The binder covers a patch of the FAD assembly factor SdhE made up of one helix face, the loop that follows it and an aspartate just beyond. The helix presents a phenylalanine among positively charged side chains, while the loop offers a histidine and backbone groups open to hydrogen bonding.

Target sequence: MTENGTPLASETQTPEKAESLENRRKRLRFRSWHRGTREMDLLMGSFADAHVGGFDHAMLDRFEALLELGDPDLYDWMSGREPVPAEHDNDVMRLLTAFRYTPRQGS

The starting design is a 65-residue minibinder that meets this patch with its first two helices and the loop between them.

Starting sequence: PSEEEILRERVRRMKRDLMIYKGEGLSRDDFIELVEFAVAFIRRKAKGNPELAKELVEEIRALLQ

Predicted structure:
């Protein structure tokens, strides 16, 4: 009996959840790249390209909620012009505000 | 560039990305969801120009064929 034969007896995720995870990542990357202004597209899309591939479902939940926020607020927080409100302060938001606008943004 | 030219360029970029995801084997239900996101985006951005909105929505929805 191999260890693959007992994923149901452990906390191991089902293959269906793994497939859904990859599709969630693709959907949220698409949403990140299509914010509606060139600058926000580049900022959010580049962040998603750098980080979303490593997000589990819980982090994707927080990222999806972040994507529902308005671009002016997101820009103010990413630029440091305004502090992030406590109700939006989580691990994904901290990754976003720590993300540096780098030369990899394309030309 | 005019607001119309800007929207056309954004739609061109959305079509490119949608065609890439279609070729990478995104599930049909998830692809439809992205197409409908793009349609909603277009209608919101072009609400003052219904002929442009109709044209661009038809262009995006053609990807479902």
């Amino acid at each position: 009996m191999t260890e693959n034969g007992t994923p149901l007896a452990s906390e191991t995720q089902t293959p269906e959840k793994a497939e859904s995870l990859e599709n969630r990542r693709k959907r949220l990357r698409f949403r990140s790249w299509h914010r509606g202004t060139r600058e926000m597209d580049l900022l959010m899309g580049s962040f998603a390209d750098a980080h979303v591939g490593g997000f589990d479902h819980a982090m994707l939940d927080r990222f999806e909620a972040l994507l529902e926020l308005g671009d002016p607020d997101l820009y103010d927080w990413m630029s440091g012009r305004e502090p992030v409100p406590a109700e939006h302060d989580n691990d994904v938001m901290r990754l976003l505000t720590a993300f540096r606008y780098t030369p990899r943004q394309g030309s | 560039p005019s607001e119309e030219e800007i929207l056309r360029e954004r739609v061109r970029r959305m079509k490119r990305d949608l065609m890439i995801y279609k070729g990478e084997g995104l599930s049909r239900d998830d692809f439809i969801e992205l197409v409908e996101f793009a349609v909603a985006f277009i209608r919101r951005k072009a609400k003052g120009n219904p002929e442009l909105a109709k044209e661009l929505v038809e262009e995006i929805r053609a990807l479902l064929q």

All structures and binding outcomes here come from computation, not from measurement. Each step mutates the parent sequence, meaning the best design so far.

## Step 1: Y21D

Y21D is predicted to come out far ahead of the starting design. In the binder's first helix, Y21 rests against target K26 and F30. Aspartate gives up that packing for a salt bridge with target R29, while binder E24 trades its salt bridge with target K26 for a backbone hydrogen bond. A small acidic side chain plausibly suits this basic stretch better than a bulky ring. The mutation is carried forward.

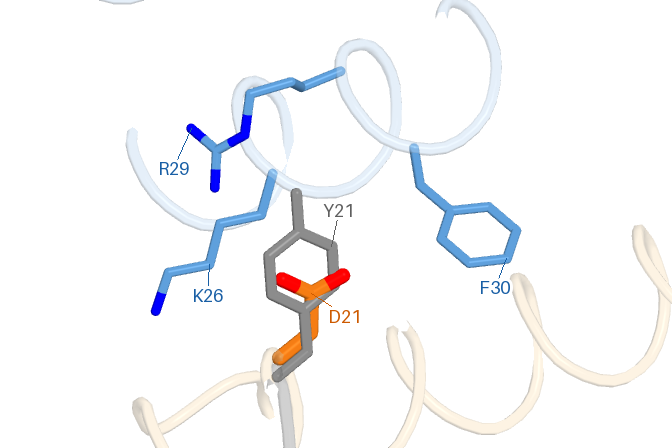
Y21D beside target K26, R29 and F30, with the old side chain in gray, the new one in orange and target residues in blue. Here and below, any dashes link polar atoms that lie close in one sampled model; a bond that most other predictions lack is treated as absent in the text.

## Step 2: L18V

With L18V, the modelled binder appears to hold the target much less tightly. L18, in the first helix, lies against target F30, and the valine variant finds no reliable binding position. Valine is shorter and less comfortable in a helix, so it may fail to reach the ring. L18 stays.

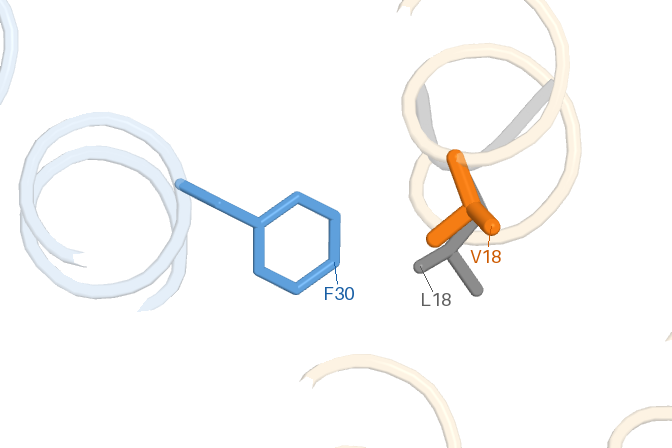
L18V near target F30, with the variant overlaid on the parent's pose.

## Step 3: R13H/M14I/F41Y

Modelling suggests that R13H/M14I/F41Y costs the binder much of its affinity. In the parent sequence, R13 touches target H34 and pairs with target D41, M14 covers target F30 and H34, and F41 sits on target G36. The variant cannot be placed with confidence. A lost salt bridge or disturbed packing could be responsible, but the three mutations cannot be judged separately, and none is kept.

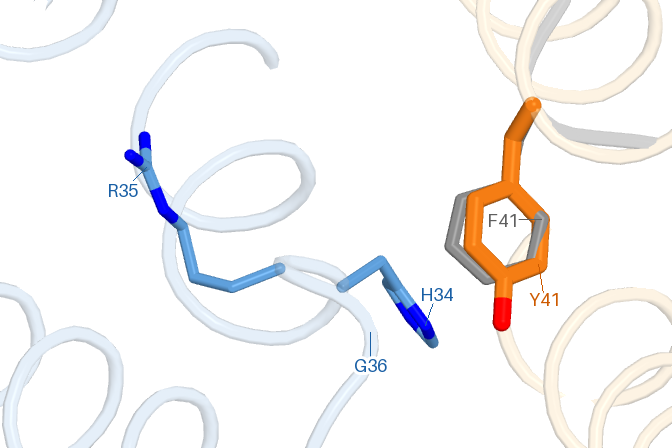
F41Y near target H34, R35 and G36, with the variant overlaid on the parent's pose.

## Step 4: D30P/E33K/F37L

Once D30P/E33K/F37L is present, the binder's hold is expected to loosen sharply. In its second helix, D30 and E33 both form salt bridges with target R27, and F37 lies across target F30 and R31. No convincing complex emerges for the variant. Each mutation is suspect: proline can distort a helix, lysine may repel the arginine, and leucine lacks the ring's broad face. The parent sequence stands.

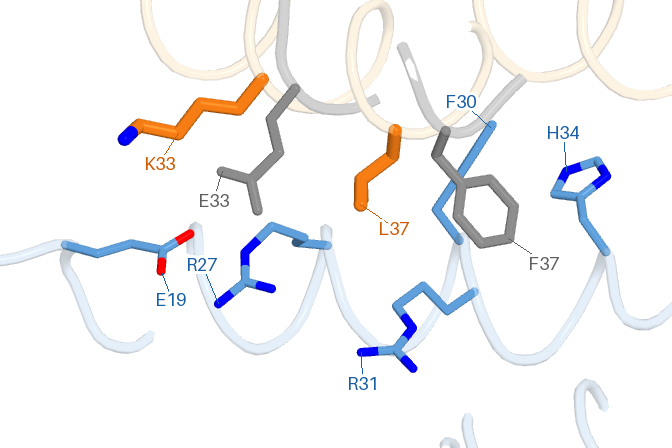
F37L and E33K with target E19, R27, F30, R31 and H34.

## Step 5: L34F

Built from the parent sequence, the L34F variant is predicted to be a far weaker binder. L34, in the second helix, nestles against target R27 and F30, whereas phenylalanine leaves the binding position uncertain. Both side chains are hydrophobic, so the likely problem is fitting a larger, rigid ring into that space. Leucine is retained.

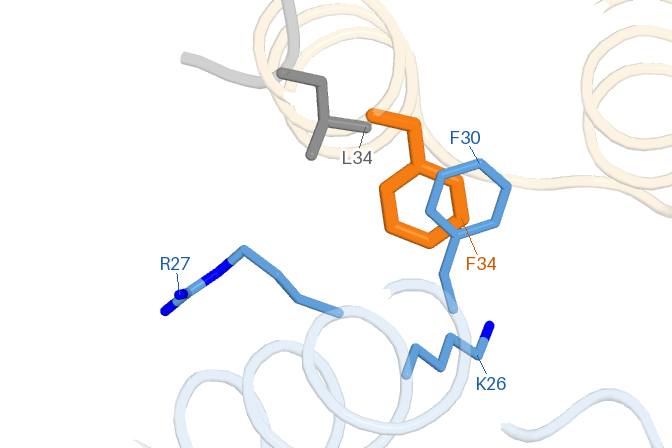
L34F with target K26, R27 and F30.

## Step 6: D30S/F37Y/K54R

The model says D30S/F37Y/K54R strengthens the interface. S30 replaces the aspartate's salt bridge to target R27 with hydrogen bonds to target E19 and N23. Y37 preserves the ring's contact with target F30 and R31 and adds a hydrogen bond to the backbone of target H34. Position 54, in the third helix, has no lasting contact before or after.

Elsewhere, binder D21 loses its salt bridge to target R29, and binder E24 its backbone bond to target K26. The new hydrogen bonds may outweigh these losses, though no single mutation can take the credit. All three join the parent sequence.

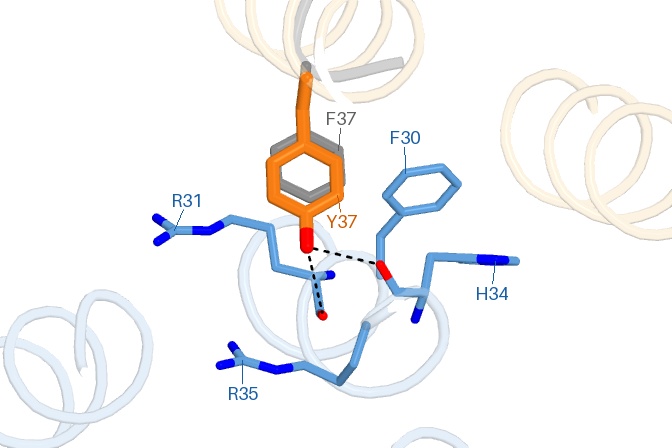
F37Y with target F30, R31, H34 and R35.

## Step 7: Y37N

If Y37N is tested, it is expected to fall far behind the parent sequence. Y37 spans target F30 and R31 and bonds to the backbone of target H34. With asparagine, the binder has no dependable placement. Asparagine can form hydrogen bonds too, but probably lacks both the reach and the packing surface needed here. Tyrosine stays.

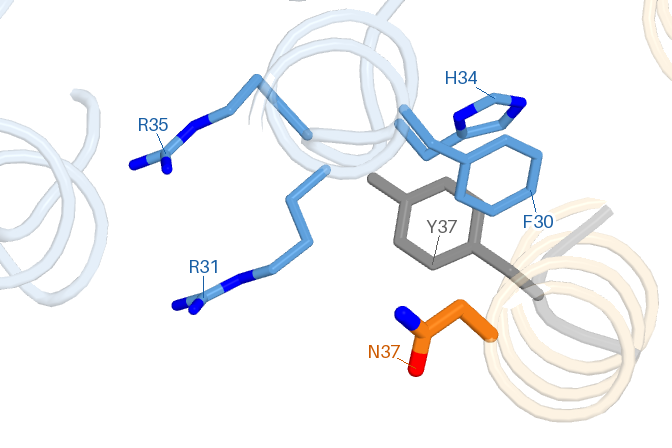
Y37N with target F30, R31, H34 and R35.

## Step 8: R10T/M14R

With R10T/M14R, predicted binding is much weaker. In the first helix, R10 touches target G36 and T37 and pairs with target D41, while M14 covers target F30 and H34. The model cannot settle on a complex for the variant. Burying a charge where methionine sits could be costly, as could putting threonine in the helix. Both mutations are dropped.

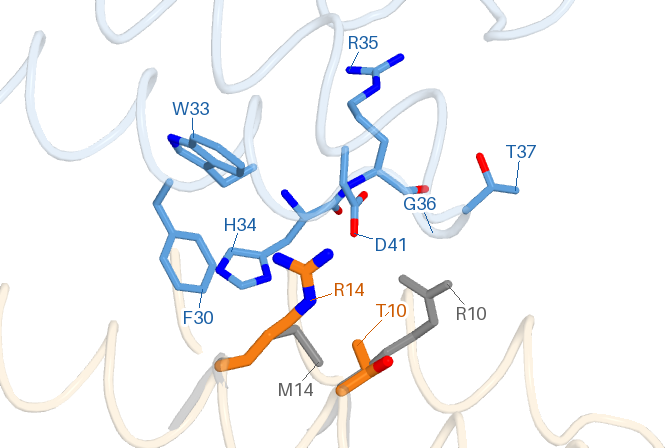
M14R and R10T overlaid on the parent's pose, with target F30, W33, H34, R35, G36, T37 and D41.

## Step 9: R10Q/F41L

Modelling suggests that the binder gains affinity with R10Q/F41L. Q10 gives up the arginine's packing and its salt bridge to target D41, and instead hydrogen bonds to the backbone of target G36. In the second helix, L41 keeps the phenylalanine's contact with target G36 and also reaches target H34. Together they may fit the loop more closely, since glycine leaves its backbone accessible. Both are carried forward.

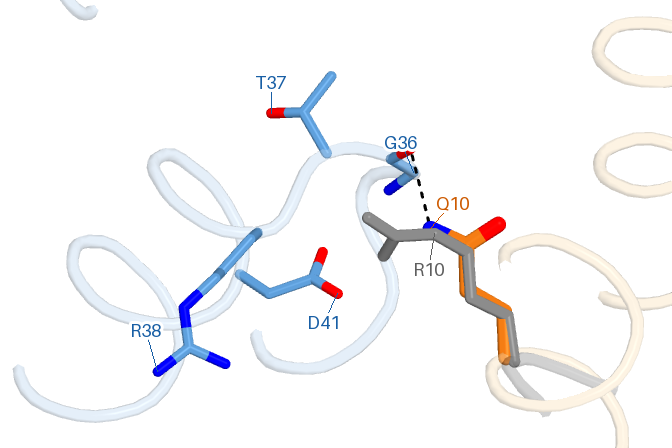
R10Q with target G36, T37, R38 and D41.

## Step 10: M14F/Y37E/L41F

With M14F/Y37E/L41F in place, the binder's grip is predicted to loosen greatly. F14 contacts target F30 and H34, as methionine does, and F41 touches target R35 and G36 instead of H34 and G36. E37 forms a salt bridge with target R31 but loses the tyrosine's backbone hydrogen bonds and its packing against target F30 and H34. That trade looks costly, although the other two mutations may contribute. None is kept.

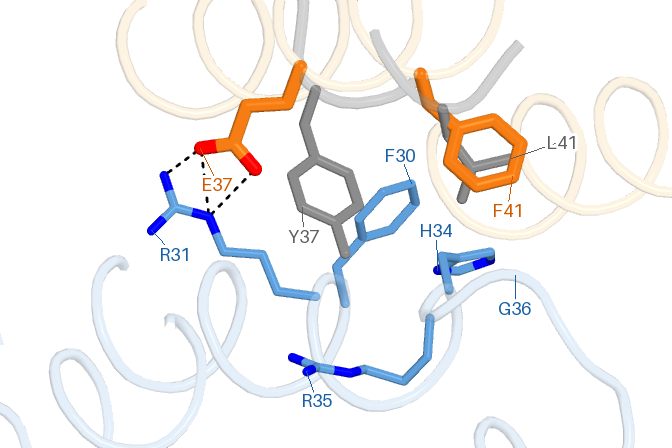
Y37E and L41F with target F30, R31, H34, R35 and G36.

## Step 11: D21Q/L26V

The D21Q/L26V variant is computed to be a weaker binder than its parent. D21 now only grazes target K26 and F30, whereas Q21 rests on that lysine and bonds to its backbone. In the binder's loop, V26 contacts target N23 where leucine meets target K26. Binder E24 regains its salt bridge to the lysine, but binder S27 loses its backbone hydrogen bond to target N23. These mixed changes do not clearly explain the result, and the pair is discarded.

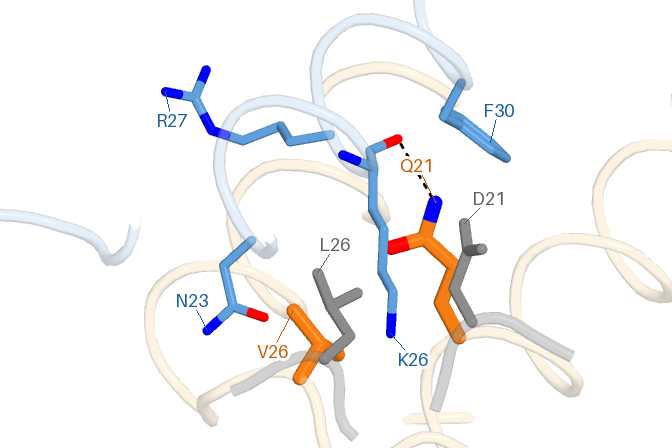
D21Q and L26V with target N23, K26, R27 and F30.

## Step 12: S30L

According to the model, S30L weakens the interface considerably. By now S30 only brushes target N23 and R27, and leucine presses against both. However, three hydrogen bonds involving backbone disappear: binder Q10 to target G36, binder S27 to target N23, and binder Y37 to target R31. Q10 bonds to target D41 instead. The extra bulk may nudge the whole binder out of position, so serine remains.

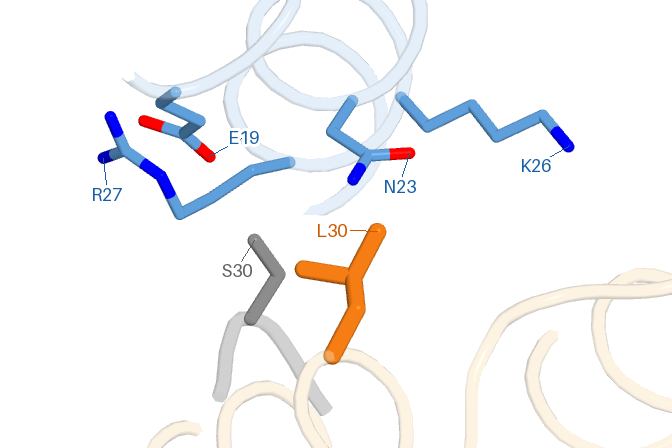
S30L with target E19, N23, K26 and R27.

## Step 13: S27N/Y37I

S27N/Y37I is predicted to finish far behind the parent sequence. Binder S27 bonds through its backbone to target N23, while Y37 lies against target F30, R31 and H34 and bonds to the backbone of the last two. The variant yields no trustworthy complex. Isoleucine has neither ring nor hydroxyl, making it the likelier culprit, though S27N is not tested alone. Neither is kept.

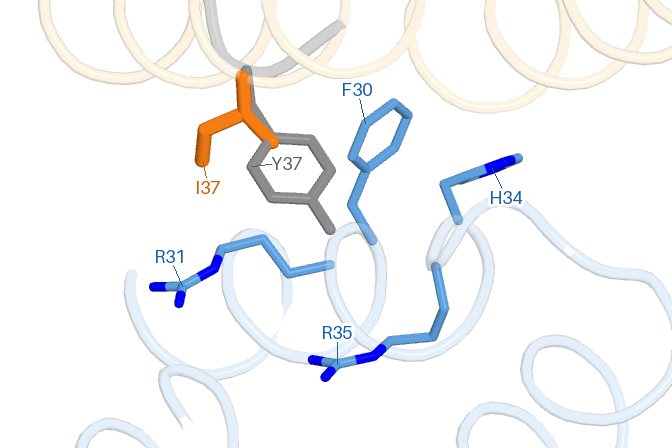
Y37I overlaid on the parent's pose, with target F30, R31, H34 and R35.

## Step 14: L41T

With L41T, the binder appears in the model to bind less tightly. L41 covers target H34 and G36, but threonine hardly reaches the histidine. Binder K45 comes to rest on target G36, and binder Q10 loses its hydrogen bond there. A short, polar side chain probably leaves this part of the loop poorly covered. Leucine stays.

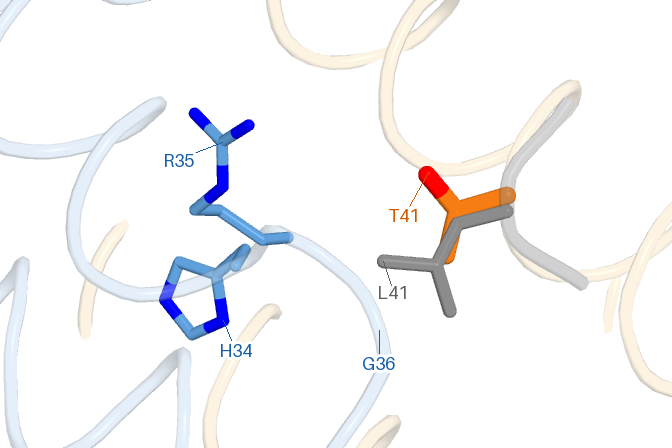
L41T with target H34, R35 and G36.

## Step 15: M14F/S27A/Y37L

Modelling points to a large loss of affinity with M14F/S27A/Y37L. In the parent sequence, M14 and Y37 both contact target F30 and H34, and S27 links to target N23. Where the variant would sit is unclear. Leucine cannot reproduce the tyrosine's hydrogen bonds, and phenylalanine may crowd the target's rings, but these effects cannot be separated. The parent sequence is unchanged.

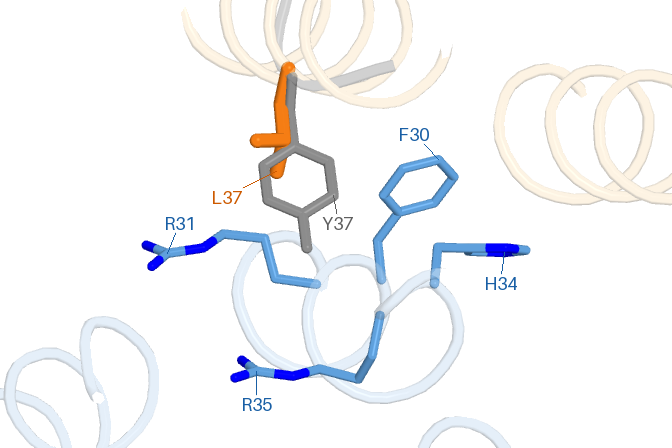
Y37L overlaid on the parent's pose, with target F30, R31, H34 and R35.

## Step 16: E33F

When E33F is present, the binder's hold is expected to slacken markedly. Binder E33 both lies against target R27 and forms a salt bridge with it. Phenylalanine keeps the packing but loses the charge pairing. With no other contacts changing, the salt bridge looks like the important part. Glutamate is retained.

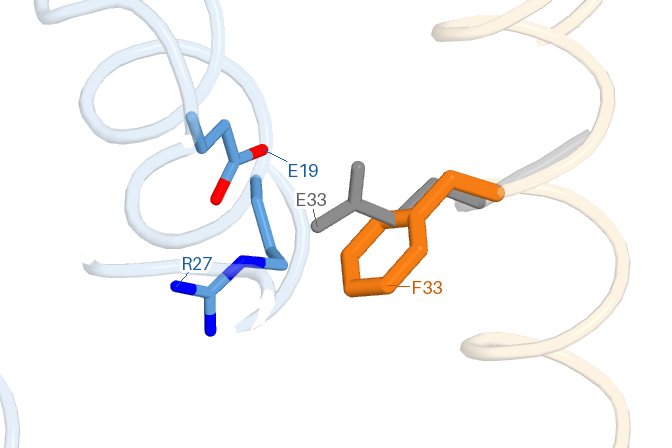
E33F near target E19 and R27, with the parent overlaid on the variant's pose.

## Step 17: G25Y/E33Q

The G25Y/E33Q variant is predicted to be much the weaker binder. In the binder's loop, G25 skims target N23, and tyrosine makes only glancing contact with target N23 and K26. Q33 still touches target R27 but forms no salt bridge, and binder Q10 shifts its hydrogen bond from target G36 to D41. Glutamine is nearly glutamate's shape, so this again suggests that charge matters, although G25Y may share the blame. Neither is adopted.

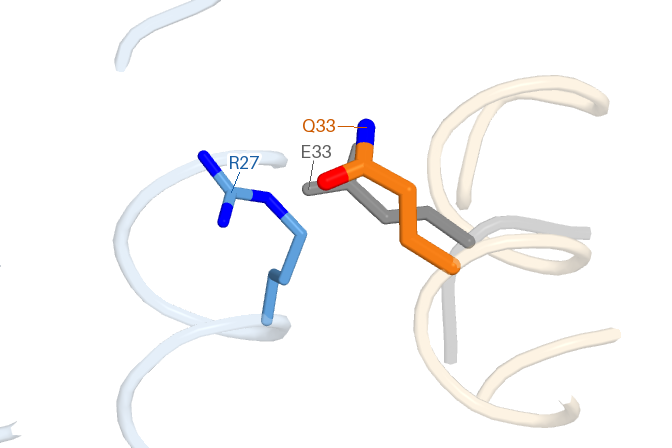
E33Q with target R27.

## The resulting design

The best design comes from step 9. It carries R10Q/Y21D/D30S/F37Y/F41L/K54R and is predicted to bind far better than the starting design, with a confidently modelled interface.

Final sequence: PSEEEILREQVRRMKRDLMIDKGEGLSRDSFIELVEYAVALIRRKAKGNPELARELVEEIRALLQ

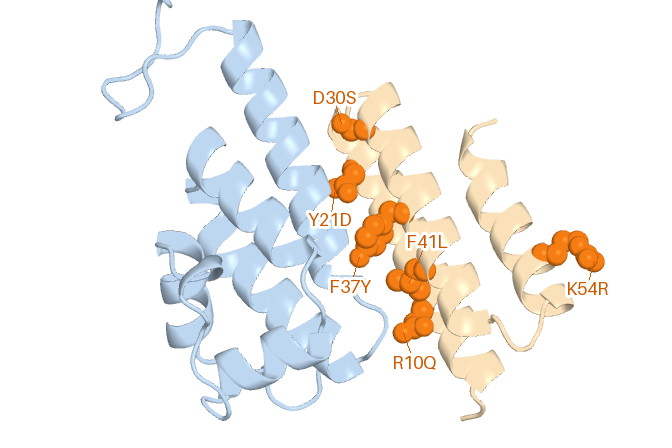
The final complex, with the target in pale blue, the binder in pale orange and side chains that differ from the start as orange spheres.

## What SdhE wants from a binder

The predictions favor a snug hydrophobic cluster around target F30, formed by binder M14, L18, L34 and Y37. Shape seems to matter, since both valine at 18 and phenylalanine at 34 fare badly. At binder position 37, tyrosine combines ring packing with hydrogen bonds to the backbone of target R31 and H34, and every variant without an aromatic ring there falls far behind.

Around this core, the predictions favor glutamate at binder position 33 to pair with target R27. Binder Q10 and L41, introduced together, suit the target loop around G36. Binder R13 pairs with target D41 and binder D17 bonds to target H34, though neither is tested alone. At binder position 21, aspartate is preferred to tyrosine, even though its salt bridge does not persist.

The changes to avoid, by the same predictions, are added bulk at binder position 30, a short polar side chain at 41, loss of the negative charge at 33 and loss of the ring at 37.